User: The target is a DSBA-like thioredoxin domain-containing protein from Actinomycetota.
Target sequence: MTENSESTMEPIDVAADHVRGPLTGHLIVEYGDYECPYSRQAYRAIQRVEDGLDPGVRFAFRHFPLTEIHPHALAAAAAAEAAALQGRFWDMHDLLFHRQKALENDDLQRYAAELGLDIAQFDSDRAGAVVLRRIRRDVESGIASGEVLGTPTLFIDGVVHRAGYDAETLMAALTG
Starting binder: MTLEELVREFLRNVKKMTEEEIEEYVEEIKKAIREDFPNGKVPQRYYDSIVSVVKIALKLKLQQ

Folding the sequences together gives this model.
């Protein structure tokens, strides 16, 4: 009987996943969508958790654009990955959630310019197969877990977290 | 089996399913949504998310 120790989430691959925070400690993985208002709520709650814990918490973000209901979500994910190729994933990640109502093509180009990115390269990369396959990797991992029924979906230490994703609930789950 | 349990089972296994098994599962998911949705306890967005996820899984299966 291993229900409490079972993990359905694909493990972090340090060469591929976007991870921030301390090298050790609890891990939160978010499957999220830049056009999803609830994914943005989780983003804000996780920032509060990251600021409030000592030692901190490890955080990874995995793309899960709900393309049937969020028309700009895939393009936003591609912008984040194109920025990642120039070393600016987390900066673009922050812009995309902070400015969630402005995810049109021109908005994404403006964000790249604000970050000082090479714009020709950014535009080429976000349309390219490498970026799209990278997003597909995350989506496939979410599907394979069997636990991503929408966004956000959070895993704490590899186990799906179905309770609330407000900062207080997350803090309680991590310190419990 | 709850709607969530049914969808989880589908997602974990869809890669190995035949077309006939997929059709049966998709019909069971639609039936579960119809039976759950008229009760009005859960926002429409929740069901729209589930449908979106199921469609994503099917698109990935077709690309195998």
């Amino acid at each position: 009987m291993t229900e409490n120790s079972e993990s359905t989430m694909e493990p972090i691959d340090v060469a591929a996943d976007h991870v921030r925070g301390p090298l050790t400690g609890h891990l939160i993985v978010e499957y999220g969508d830049y056009e999803c208002p609830y994914s943005r709520q989780a983003y804000r709650a996780i920032q509060r958790v990251e600021d409030g814990l000592d030692p901190g918490v490890r955080f990874a973000f995995r793309h899960f654009p709900l393309t049937e209901i969020h028309p700009h979500a895939l393009a936003a994910a591609a912008a984040a990955e194109a920025a990642a190729l120039q070393g600016r994933f987390w900066d673009m990640h922050d812009l995309l959630f902070h400015r969630q109502k402005a995810l049109e093509n021109d908005d994404l180009q403006r964000y790249a310019a604000e970050l000082g990115l090479d714009i020709a390269q950014f535009d080429s990369d976000r349309a390219g197969a490498v970026v799209l396959r990278r997003i597909r990797r995350d989506v496939e991992s979410g599907i394979a877990s069997g636990e991503v029924l929408g966004t956000p979906t959070l895993f704490i230490d590899g186990v799906v977290h179905r309770a609330g994703y407000d900062a207080e609930t997350l803090m309680a789950a991590l310190t419990g | 089996m709850t709607l969530e349990e049914l969808v989880r089972e589908f997602l974990r296994n869809v890669k190995k399913m035949t077309e006939e098994e997929i059709e049966e599962y998709v019909e069971e998911i639609k039936k579960a949504i119809r039976e759950d949705f008229p009760n009005g306890k859960v926002p429409q967005r929740y069901y729209d998310s589930i449908v979106s996820v199921v469609k994503i899984a099917l698109k990935l299966k077709l690309q195998q």
Nobody has measured binding here; the structures and the effects of every mutation are the output of a structure prediction model.
Round 1 combines R8G and L11E on helix 1 with I56F on helix 3. How does this variant stack up against the parent sequence on predicted binding?

Advisor: Far behind it, by prediction, so the parent sequence stays unchanged. In the parent, R8 forms a salt bridge with target E147 and rests against target L149, L11 sits on target G146, and I56 lies against target L66 and I143. With the three mutations together, the model can't settle on where the binder docks, so there are no new contacts to compare. One plausible factor is that glycine has no charge to offer E147, but the round doesn't separate the three changes.

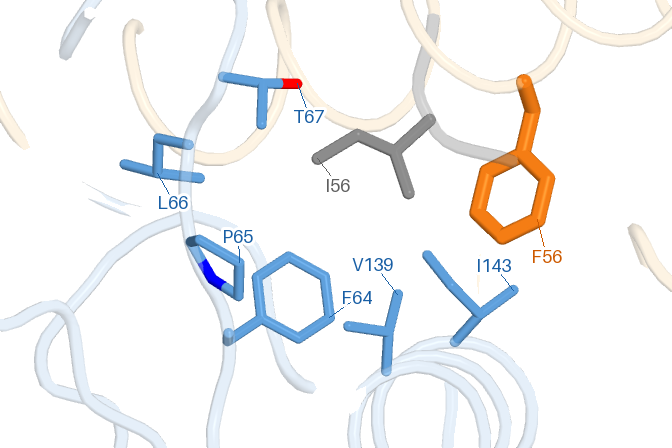
I56F modelled in the parent's pose, with the old side chain in gray, the new one in orange and target residues, including F64, L66 and I143, in blue. Each close-up shows one of several predicted models, with close polar atoms joined by dashes; only those that persist from model to model count as bonds in the text.

User: Round 2 tries E4P on helix 1, plus S49H and Q63E on helix 3. Does the binder become less sticky toward the target?

Advisor: No, it is predicted to become stickier, and all three mutations carry forward. E4 packed against target L149, while P4 only grazes it. S49 made light contact with target L66, I69, L149 and G150; H49 packs firmly on L66, G150 and T151, and its side chain hydrogen-bonds to the backbone of T151. At the far end of helix 3, Q63 had a hydrogen bond to target R136, which E63 replaces with a salt bridge. The gain may come from the larger, polar histidine and the new charge pair, though neither was tested alone.

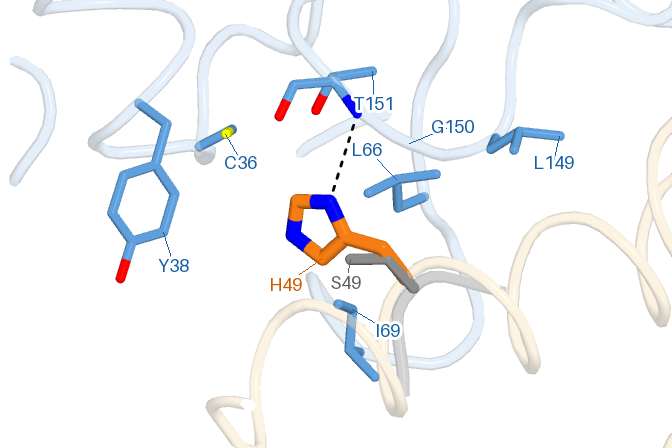
S49H beside target residues L66, G150 and T151.

User: My supervisor wants round 3 checked: Y25N on helix 2 and R45Q on helix 3. Is that version predicted to be a better binder than the parent sequence?

Advisor: No, the two are predicted to be on par, and the parent sequence is kept. Y25 has no steady contact with the target, and neither does N25. R45 packs against target Y38, and Q45 still does, perhaps because glutamine is also long enough to reach it. Elsewhere, E63 loses its packing against target R136, with no clear effect on the overall result.

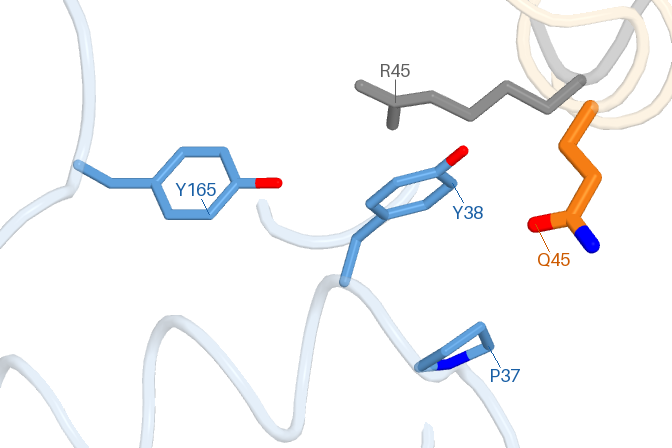
R45Q next to target residues Y38 and Y165.

User: Round 4 has two helix 3 mutations, V53F and L60R. How does the variant compare with the parent sequence on predicted binding?

Advisor: It falls far behind, so neither mutation is kept. V53 fits against target F64 and L149, and L60 lies along target R136, E140 and I143. Once both are changed, the predicted docking is no longer reliable. A likely contributor is L60R, which swaps a greasy side chain for a positive one close to the positive R136. V53F could matter as well, and the pair was not split.

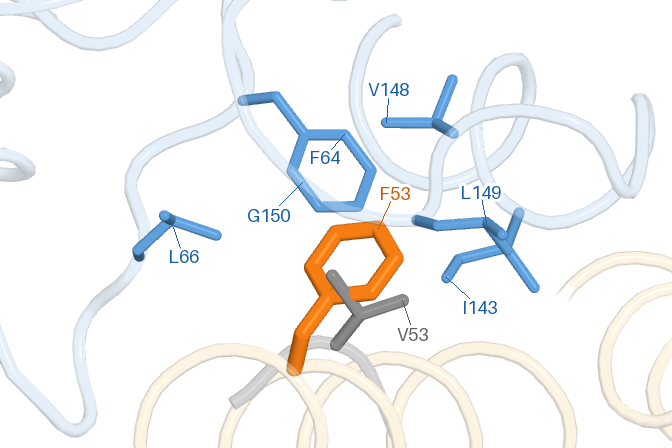
V53F modelled in the parent's pose, near target residues F64, L66 and L149.

User: In round 5, L11K on helix 1 joins R45L and D48N on helix 3. Is the binder less sticky with these?

Advisor: Yes, much less sticky by prediction, and the parent sequence stands. L11 packs on target G146, R45 on target Y38 and D48 on target I69. The model gives no trustworthy arrangement for the triple variant, so what the new side chains would touch is unknown. Putting a charge where leucine's greasy side chain sat may be part of the problem, but R45L and D48N changed at the same time.

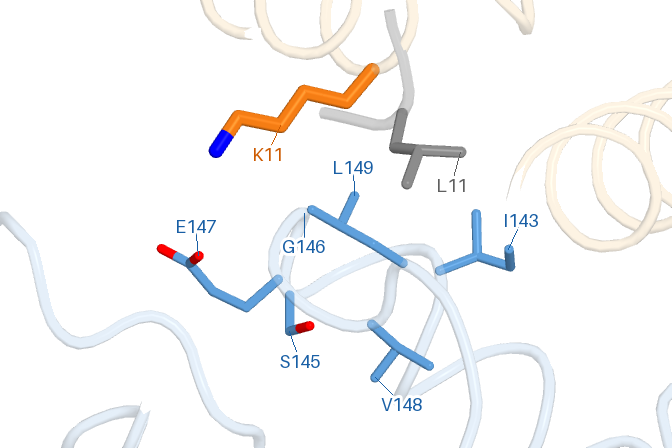
L11K near target residues I143, G146 and L149.

User: I've been asked to check round 6 too: E5D and L11N on helix 1, with H49G on helix 3. Is it predicted to be the better binder?

Advisor: No, it is predicted to be a far poorer one, and nothing is carried forward. E5 has no steady contact with the target. L11 packs on target G146, while H49 covers target L66, G150 and T151 and hydrogen-bonds to the backbone of T151. The model again fails to place the binder with confidence. Glycine has no side chain to replace what H49 does, which may explain part of the drop; L11N could explain some too.

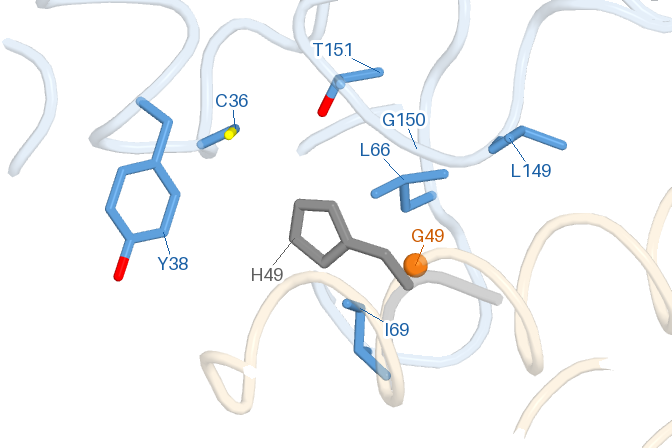
H49G facing target residues L66, G150 and T151.

User: Round 7 pairs F37L on helix 2 with S52A on helix 3. Where does it land against the parent sequence?

Advisor: Ahead of it, by prediction, so L37 and A52 join the parent sequence. F37 has no steady contact with the target, and L37 has none either. S52 packs on target L66, and A52 keeps that contact. Alanine is less polar than serine, which may suit a greasy neighbor like L66. Still, the listed contacts barely change, so they don't fully explain the gain or show which mutation brings it.

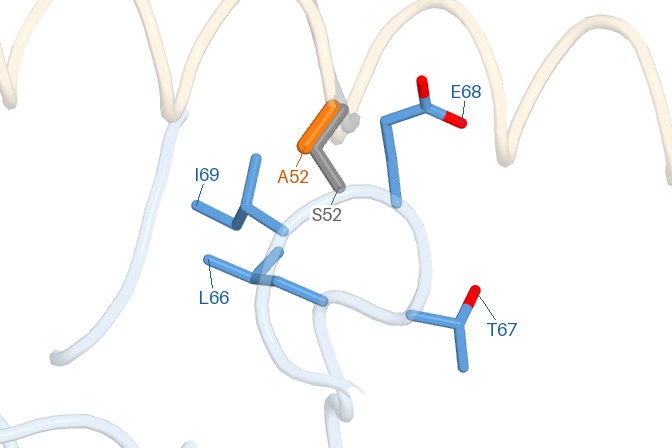
S52A beside target residues L66 and E68.

User: Round 8 brings R34K on helix 2 together with R45Q and H49G on helix 3. Does the binder lose stickiness?

Advisor: Yes, it is predicted to be less sticky, and the parent sequence remains. The binder still docks, so the contacts can be compared. R34 and K34 both stay clear of the target. Q45 now only brushes target Y38. G49 loses the hydrogen bond to T151 and keeps just faint contact with target L66, I69 and L149. D48 gains packing on target I69, while L60 loses its contact with target R136. Since R45Q came out level in round 3, the missing histidine side chain is the likelier cause, though this round doesn't isolate it.

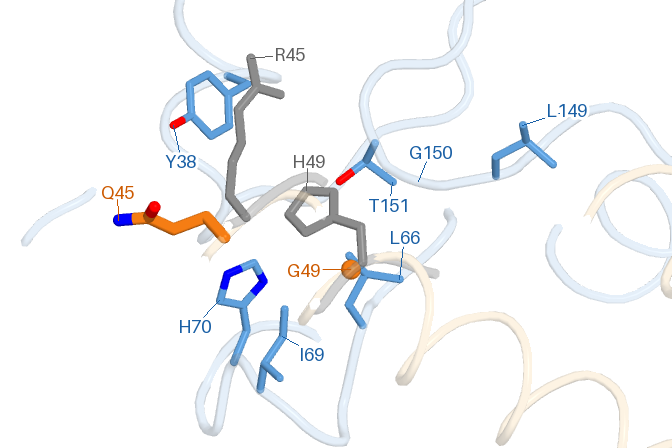
H49G and R45Q near target residues Y38, L66 and T151.

User: For round 9, my supervisor asks about A32K and R34K on helix 2 with Y46F on helix 3. Is this a better binder than the parent sequence?

Advisor: Neither better nor worse: the prediction puts them about level, and the parent sequence is kept. None of the three positions has steady contact with the target before or after mutation. That probably explains the small effect, even though A32K adds a positive charge.

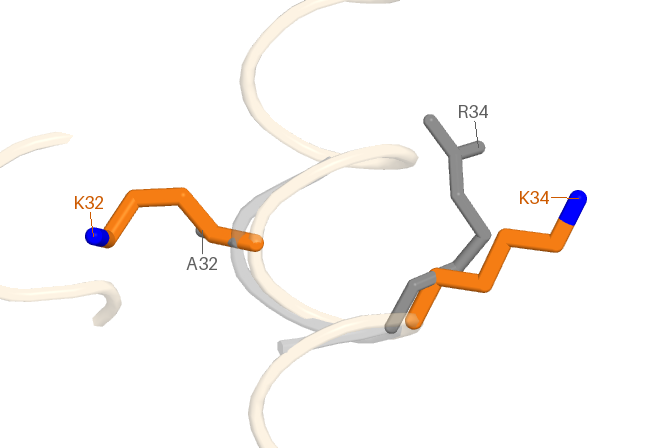
A32K and R34K on helix 2, with no target residue close enough to be drawn.

User: Round 10 changes E5D on helix 1 and L62A on helix 3. How does it rank beside the parent sequence?

Advisor: Roughly level, by prediction, so the parent sequence is unchanged. Neither position steadily touches the target, with the old residue or the new one. R8 picks up packing against target R162, but both carry positive charge, which may be why the extra contact brings no visible benefit.

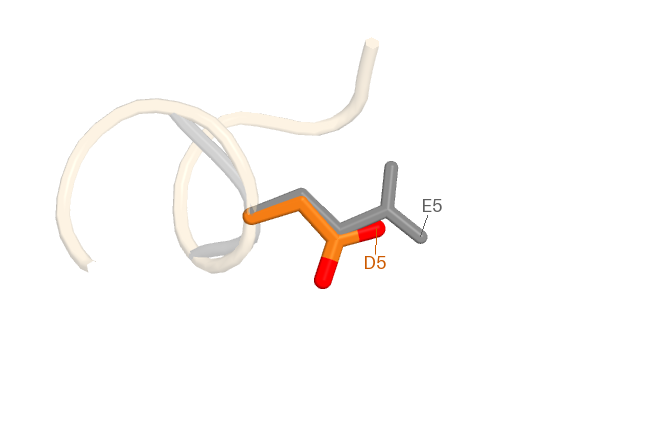
E5D on helix 1, with no target residue close enough to be drawn.

User: Round 11 puts glutamate back with P4E on helix 1 and adds R45Q and H49G on helix 3. Is the result less sticky?

Advisor: Yes, predicted to be less sticky, and P4, R45 and H49 all stay. E4 packs on target L149 again, where P4 only grazes it, so that regained contact doesn't rescue the variant. Q45 has only slight contact with target Y38, and G49 again lacks the hydrogen bond to T151 and the firm packing around it. Losing histidine's side chain is a reasonable suspect here as well, but P4E may also contribute.

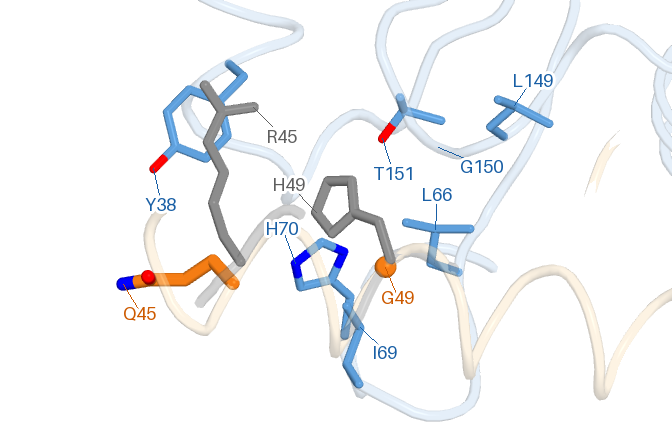
H49G and R45Q by target residues Y38, L66 and G150.

User: Next to check is round 12, with Y46F and I50V, both on helix 3. Is the mutated version the better binder?

Advisor: No, the two are predicted to be on par, and the parent sequence carries on. Y46 makes no steady contact with the target, and F46 doesn't either. I50 lightly touches target L149, as does V50. Isoleucine and valine are both greasy and similar in size, which fits the lack of change.

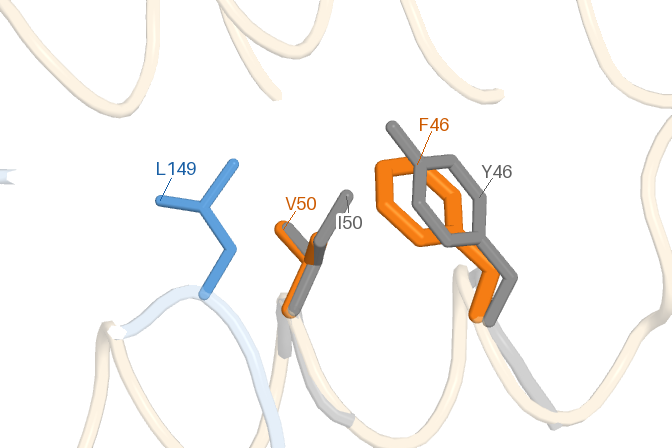
I50V and Y46F, with target residue L149.

User: Round 13 has E20K and E27A on helix 2 and V42I in the loop before helix 3. Does it pull ahead of the parent sequence or fall behind?

Advisor: Neither; they are predicted to be about equal, and the parent sequence is retained. All three positions lack steady target contact before and after. E20K even reverses a charge, so a likely reading is that this region lies too far from the target for such changes to matter much.

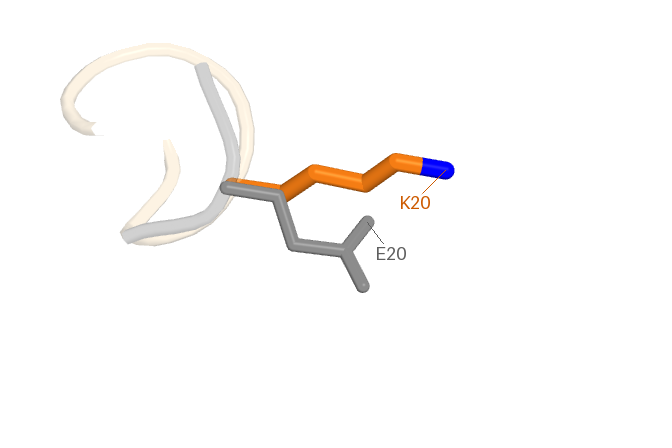
E20K on helix 2, with no target residue close enough to be drawn.

User: Round 14 takes L11F and R12H on helix 1 with E63A on helix 3. Does the binder become less sticky?

Advisor: Yes, by a large margin in the prediction, so the parent sequence holds. F11 still packs on target G146. R12 has a salt bridge with target E147, but H12 only skims target A144 and G146. E63 pairs with target R136, and A63 has no steady contact at all. R8 also loses its packing on target L149, and I56 its packing on target I143. Losing two charge pairs at once probably hurts, though L11F can't be cleared.

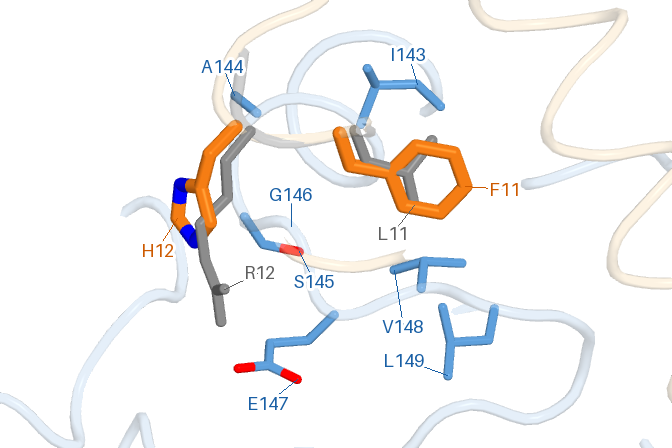
L11F and R12H near target residues G146, E147 and L149.

User: Another one for my supervisor: round 15, with R12P on helix 1 plus A52L and L60H on helix 3. Does it beat the parent sequence?

Advisor: No, it is predicted to be much poorer, and the parent sequence stays. R12 forms a salt bridge with target E147, A52 packs on target L66, and L60 lies against target R136, E140 and I143. The model has no firm docking for the variant, so the new contacts can't be read. Proline can't supply the charge that R12 offers E147, which is one possible reason; the larger L52 and the more polar H60 are others.

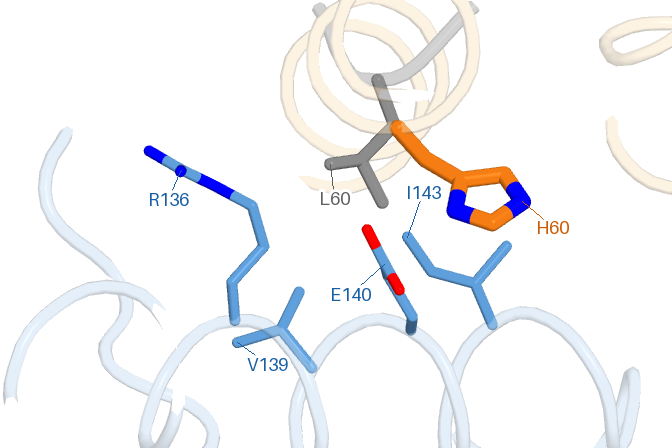
L60H alongside target residues R136, E140 and I143.

User: Round 16 combines L11M on helix 1 with A52E on helix 3. How does it compare with the parent sequence?

Advisor: Behind it, by prediction, so neither mutation is adopted. M11 shifts from target G146 to target I143. E52 gains contacts: it packs on target L66 and E68 and hydrogen-bonds to T67 and to the backbone of T67 and E68. It also brings its negative charge close to E68, and that repulsion may outweigh the new bonds. K55 loses packing on E68, and I56 loses target F64 and I143. L11M may share the blame.

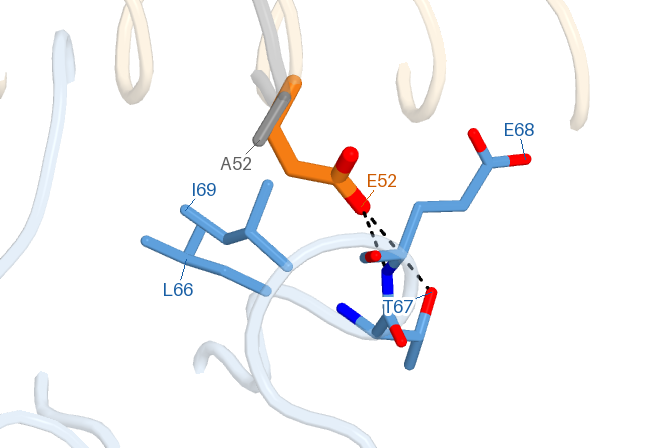
A52E among target residues L66, T67 and E68.

User: Which design is the overall best?

Advisor: The parent sequence set in round 7. It is the starting binder plus E4P, S49H, Q63E, F37L and S52A, and it is predicted to bind better than the start.
Final binder: MTLPELVREFLRNVKKMTEEEIEEYVEEIKKAIREDLPNGKVPQRYYDHIVAVVKIALKLKLEQ

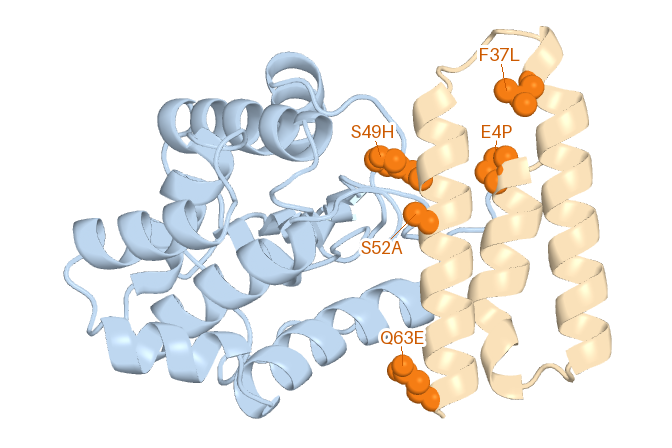
The whole final complex, with the target in pale blue, the binder in pale orange and the side chains that differ from the start as orange spheres.

User: What does this target want from a binder?

Advisor: The predictions favor a two-helix grip, with helices 1 and 3 doing the work.

On helix 1, keep leucine at 11, against target G146. Acidic, basic, polar, aromatic and methionine replacements all appeared in losing variants, though always with other mutations. Keep arginine at 8 and 12, where both can pair with target E147; the variants that lost either charge fared far worse, again in combinations.

On helix 3, favor greasy side chains that fit: V53 against target F64 and L149, I56 against F64, L66 and I143, and L60 beside I143. Larger or more polar substitutes there came only in variants that fell far behind. A small residue suits position 52, next to L66; avoid a negative charge there, close to E68. K55 is the better match for E68, as the two form a salt bridge.

Histidine at 49 looks valuable for packing on L66, G150 and T151 and bonding to the T151 backbone; every variant with glycine there did worse, never with that change alone. A negative charge at 63 suits target R136. Position 45 is more forgiving: glutamine was level in one round, but appeared in weaker variants alongside H49G.

Positions 20, 25, 27, 32, 34, 42 and 46 don't steadily touch the target, and the changes tried there made little difference in the level rounds. They offer room for adjustment, but little direct grip.